Engineer: The site on this putative endonuclease from Paraperlucidibaca combines a helix bearing both charges with a hydrophobic strand edge. How does a nanobody satisfy both?

Target sequence: MAVWSVYLLLCHGQRIYTGVSTDVARRVAQHERGTGAKFTRAHTPIALLGTTTCASRGEALRLEHRIKQLSPDAKRALALSWQSGLAPESPSDTPHKHAPPAP

Starting nanobody: QVQLQESGGGLVQAGGSLRLSCAASGSSSIILRDGWYRQAPGKQRELLASIYSGGSTDYADSVKDRFTISRDNAKNTVYLQINSLKPEDTAVYYCNSRLLLVSGRIESYWGQGTQVTVSS

Analyst: Initially, CDR1 and CDR2 meet the helix, while CDR3 reaches both helix and strand. Every structure here, and every verdict on binding, is computed rather than measured. Numbering is sequential along each chain, and mutations are always in the binder.

Engineer: How does Asp58→Ser with Arg98→Lys fare against the reference, our best design so far?

Analyst: It is predicted to fare far worse. Asp58 in CDR2 and Arg98 in CDR3 form salt bridges with target Arg33 and Glu32, respectively, but the variant has no reliable pose. Serine drops a charge and lysine shortens the reach; either could matter.

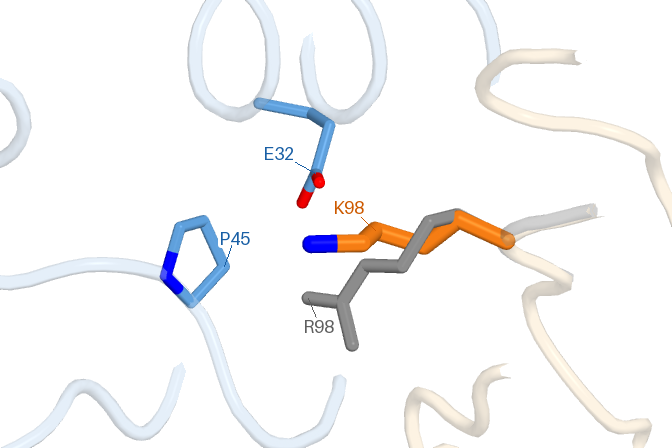
Arg98→Lys overlaid on the earlier pose near target Glu32 and Pro45, with the old side chain gray, the new orange and target residues blue. Each close-up shows one of several predicted models, with close polar atoms joined by dashes; the description keeps to bonds found in a majority of the models.

Engineer: How does Gly104→Ala with Ile106→Phe stack up?

Analyst: Far behind, by prediction. These CDR3 residues make backbone hydrogen bonds to target Leu48 and Ile46, and Ile106 lies against Pro45, Ile46 and Ala47. The variant finds no convincing placement, perhaps because added bulk disrupts the backbone pairing.

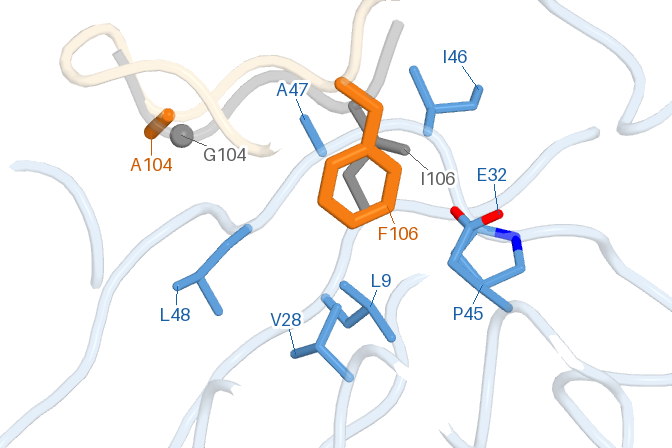
Gly104→Ala and Ile106→Phe beside target Pro45 through Leu48.

Engineer: Gain, loss or no change from Thr57→Ile with Val102→Pro?

Analyst: A predicted gain, making this the reference. Position 57 in CDR2 grazes target Arg33 either way, while 102 in CDR3 loses a faint touch on Leu86. Those contacts don't explain it, though proline might stiffen the loop.

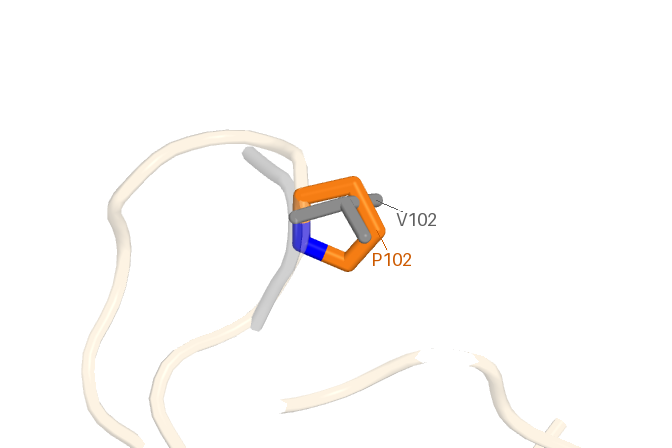
Val102→Pro, with no target residue close enough to draw.

Engineer: Is Ile30→His with Asp58→Phe a poorer binder?

Analyst: Yes, far poorer in the model, with no dependable pose. Ile30 in CDR1 normally rests on target Ala25, and Asp58 pairs with Arg33. Both a hydrophobic contact and a charge pair are at stake, so neither mutation takes sole blame.

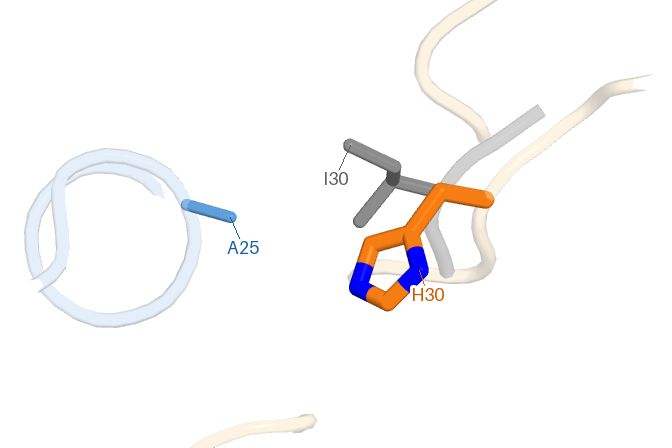
Ile30→His overlaid on the earlier pose near target Ala25.

Engineer: Does Arg105→His improve binding?

Analyst: No, predicted binding falls. Both side chains only brush target Ile46 and Ala47, histidine also Ser92. However, binder Arg98 loses its packing on Glu32 and a hydrogen bond to the Pro45 backbone, suggesting an indirect effect through CDR3.

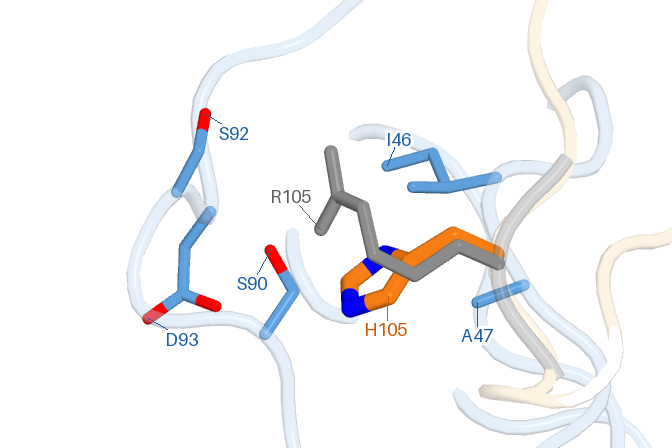
Arg105→His in the new pose, near target Ile46, Ala47 and Ser92.

Engineer: Would Leu32→Tyr make binding worse or better?

Analyst: Much worse, computationally. Leu32 in CDR1 sits against Val28 and Ala29 on the target helix, and tyrosine alone leaves no credible pose. That small hydrophobic patch probably cannot accommodate the longer, hydroxyl-tipped ring.

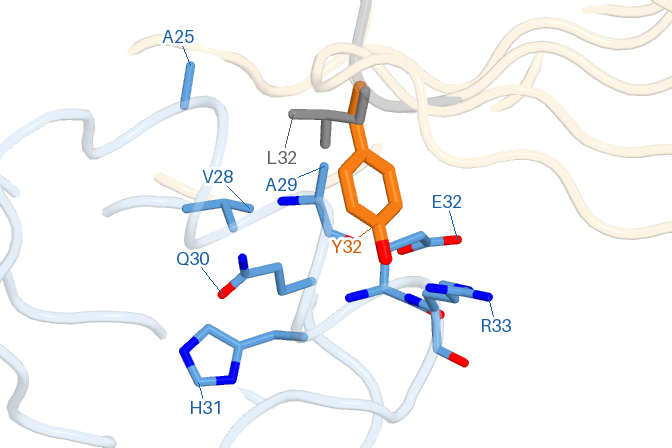
Leu32→Tyr overlaid on the earlier pose near target Val28 and Ala29.

Engineer: How does Ser28→Ile with Ile57→Thr fare?

Analyst: About equally in the predictions, so the reference stays. Position 28 in CDR1 makes no lasting contact either way, and the restored Thr57 adds a backbone hydrogen bond with target Arg33. This hints that Ile57 is dispensable.

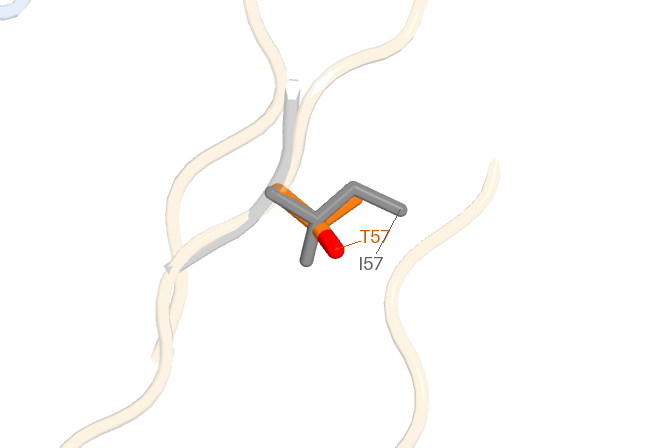
Ile57→Thr in the new pose, with no target residue close enough to draw.

Engineer: Where does Ser56→Asp stand against the reference?

Analyst: Ahead on predicted binding, and it is carried forward. This CDR2 position still lies against target Arg33, but its hydrogen bond becomes a salt bridge. A second carboxylate alongside Asp58 plausibly complements that positive charge better.

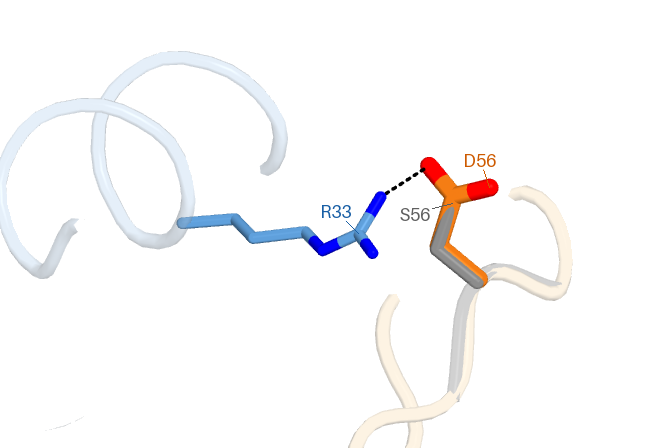
Ser56→Asp in the new pose, beside target Arg33.

Engineer: Gain or loss from Tyr59→Ile with Arg98→Asp?

Analyst: A large computed loss. Position 59 in CDR2 stays off the target. Asp98 puts negative charge beside target Glu32, forfeiting the salt bridge and the Pro45 hydrogen bond, so repulsion is the likely cause. Binder Ile30 and Tyr52 also lose packing, and new framework contacts with the target's tail don't compensate.

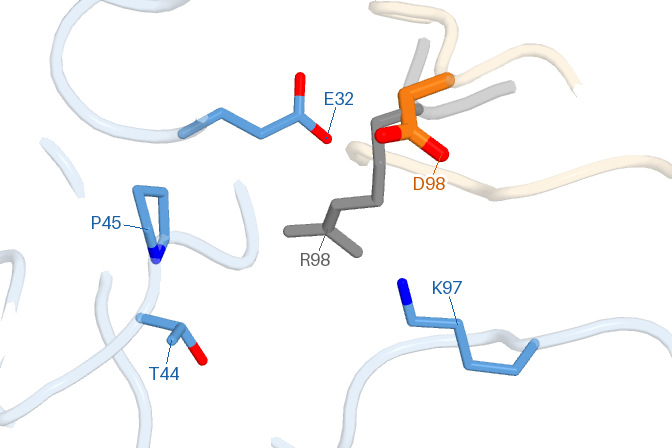
Arg98→Asp near target Glu32 and Pro45.

Engineer: Is Leu32→His with Arg98→Lys a weaker binder?

Analyst: Yes, it is expected to be much weaker, with no trustworthy pose. Histidine brings polarity to the target's Val28 and Ala29 patch, and lysine may not reach both Glu32 and Pro45 as arginine does. Their separate effects are unknown.

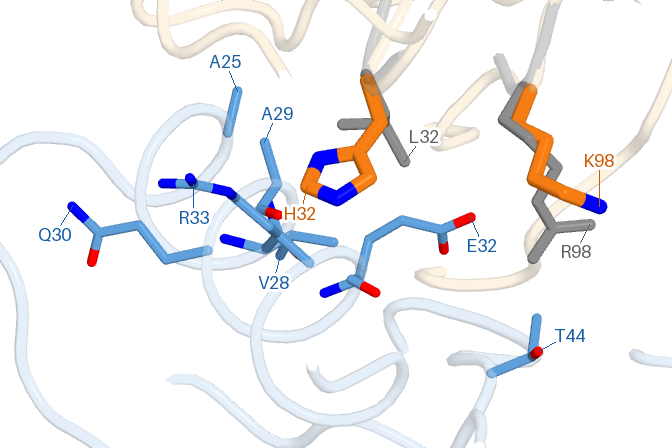
Leu32→His and Arg98→Lys overlaid on the earlier pose near target Val28, Ala29 and Glu32.

Engineer: Does Ser29→Gly with Ser53→Leu help binding?

Analyst: Yes, modelled binding rises, and this becomes the reference. Position 29 in CDR1 has no stable contact before or after. In CDR2, Ser53 only skims target Arg26 and Ala29, whereas leucine settles against Ala25 and Arg26. Extra nonpolar packing is a plausible reason, though glycine may contribute.

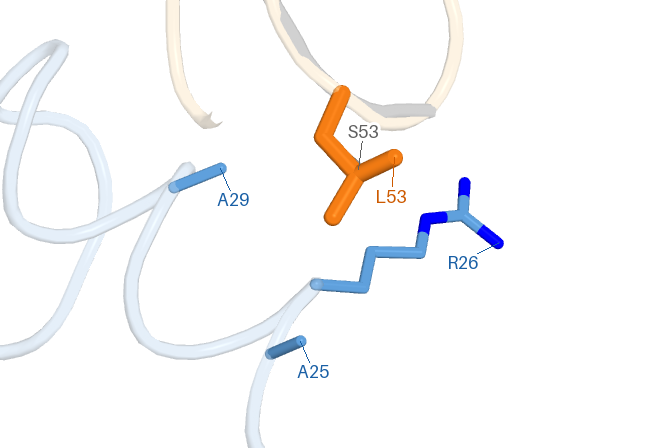
Ser53→Leu beside target Ala25, Arg26 and Ala29.

Engineer: Would Ile30→Thr with Gly54→Leu be worse or better?

Analyst: Far worse, by prediction. Thr30 nearly loses target Ala25, while Leu54 in CDR2 turns a faint touch on Arg26 into packing. Other contacts appear, including a salt bridge from the binder's own Arg33 to target Glu32. More contacts evidently need not help; the weakened Ala25 packing may outweigh them.

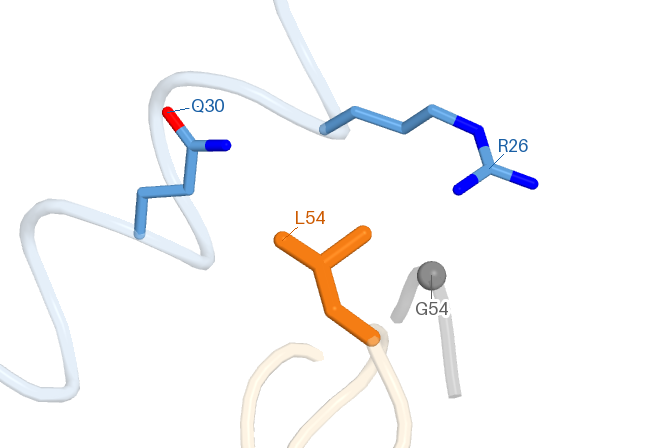
Gly54→Leu near target Arg26 and Gln30.

Engineer: How does Leu32→Gly with Arg33→Tyr fare?

Analyst: Far worse in the model, which cannot place it confidently. Glycine removes the side chain covering target Val28 and Ala29, and tyrosine replaces a positive CDR1 residue lying against Glu32. Either could be costly.

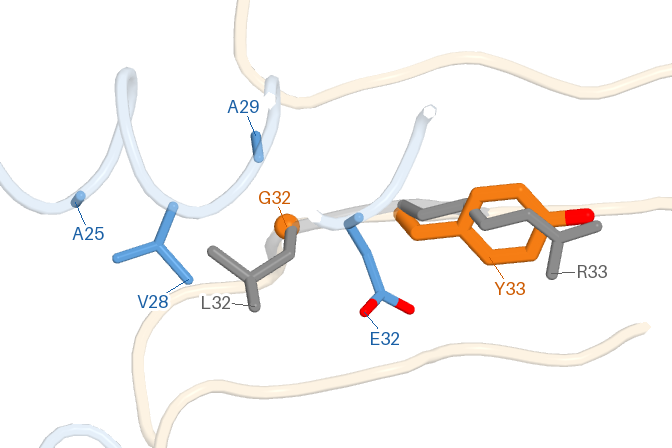
Leu32→Gly and Arg33→Tyr overlaid on the earlier pose near target Val28, Ala29 and Glu32.

Engineer: How does Gly54→Thr with Gly104→Arg compare?

Analyst: Roughly level on predicted binding, so neither is kept. Thr54 only brushes the helix, and binder Leu53 gains packing on Ala29. Arg104 preserves the backbone bond to target Leu48 and adds packing there. Since 104 can take a large side chain, Phe106 looks the likelier cause of the earlier loss with Ala104.

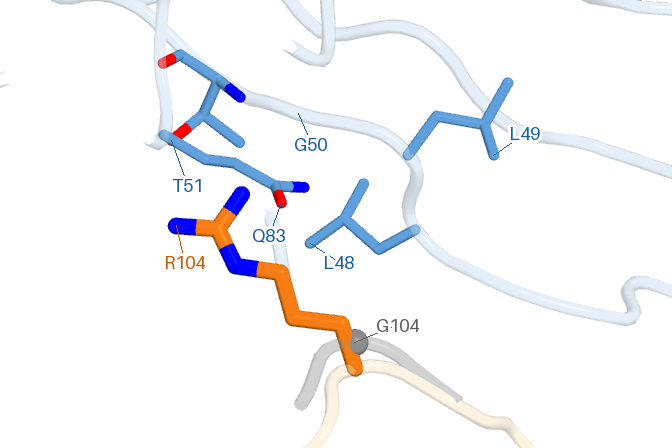
Gly104→Arg near target Leu48, Leu49 and Gln83.

Engineer: Gain, loss or no change from Gly54→Tyr with Ile106→Trp?

Analyst: A large predicted loss, with no reliable pose. Gly54 has only marginal contact with target Arg26, whereas Ile106 fits closely along Pro45 to Ala47. An aromatic ring at 106 is again suspect, but Tyr54 could also interfere.

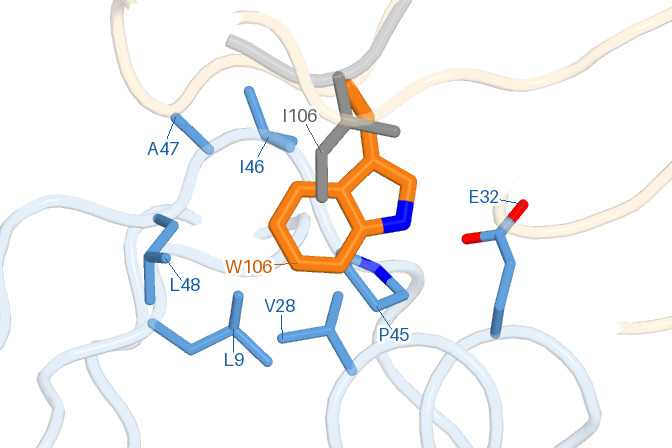
Ile106→Trp overlaid on the earlier pose near target Pro45, Ile46 and Ala47.

Engineer: Is Arg98→Trp a poorer binder?

Analyst: Yes, a much poorer one computationally, and no convincing pose emerges. Tryptophan cannot replace the salt bridge to target Glu32, and its rigid ring is probably ill suited to reaching the Pro45 backbone.

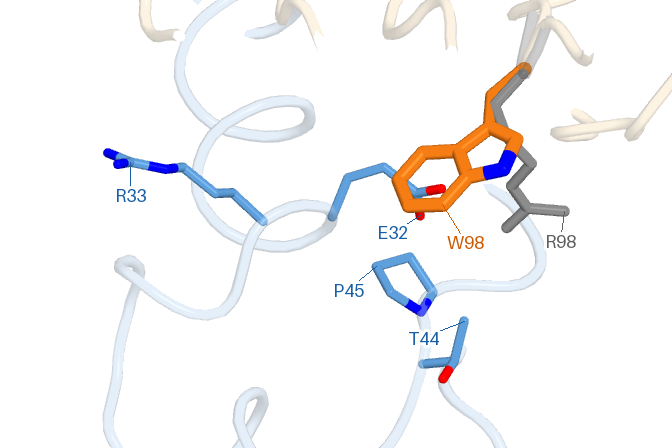
Arg98→Trp overlaid on the earlier pose near target Glu32 and Pro45.

Engineer: Which design comes out best overall?

Analyst: The one carrying Ser29→Gly, Ser53→Leu, Ser56→Asp, Thr57→Ile and Val102→Pro. Its predicted binding is far better than the start's, with a confidently modelled interface.

Final sequence: QVQLQESGGGLVQAGGSLRLSCAASGSSGIILRDGWYRQAPGKQRELLASIYLGGDIDYADSVKDRFTISRDNAKNTVYLQINSLKPEDTAVYYCNSRLLLPSGRIESYWGQGTQVTVSS

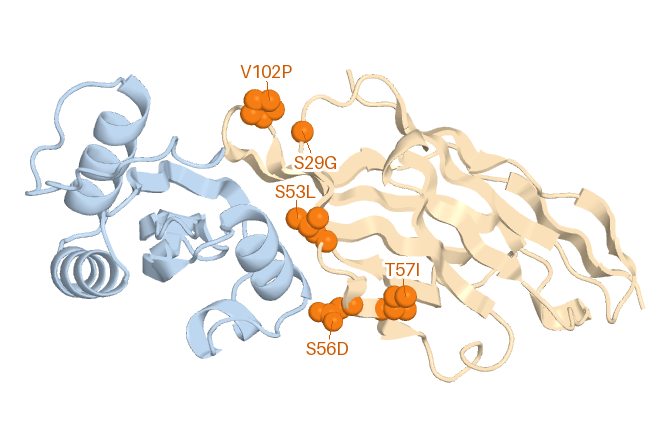
The final complex, with the target pale blue, the binder pale orange and side chains differing from the start as orange spheres.

Engineer: So what does this target want from a binder?

Analyst: The predictions favor matched charges on the helix: binder Asp56 and Asp58 for target Arg33, and Arg98 for Glu32, with binder Arg33 and Tyr52 packing alongside. They favor aliphatic Ile30, Leu32 and Leu53 over the helix patch around Ala25, Val28 and Ala29. Along the strand, they favor backbone hydrogen bonds from binder positions 104 and 106, with Leu100 and Ile106 supplying hydrophobic cover and Arg105 retained.

The clearest changes to avoid are tyrosine at 32, tryptophan at 98 and histidine at 105. Paired mutations also argue, less directly, against an acid or lysine at 98, aromatics at 106, polar residues at 30 and losing the charge at 58.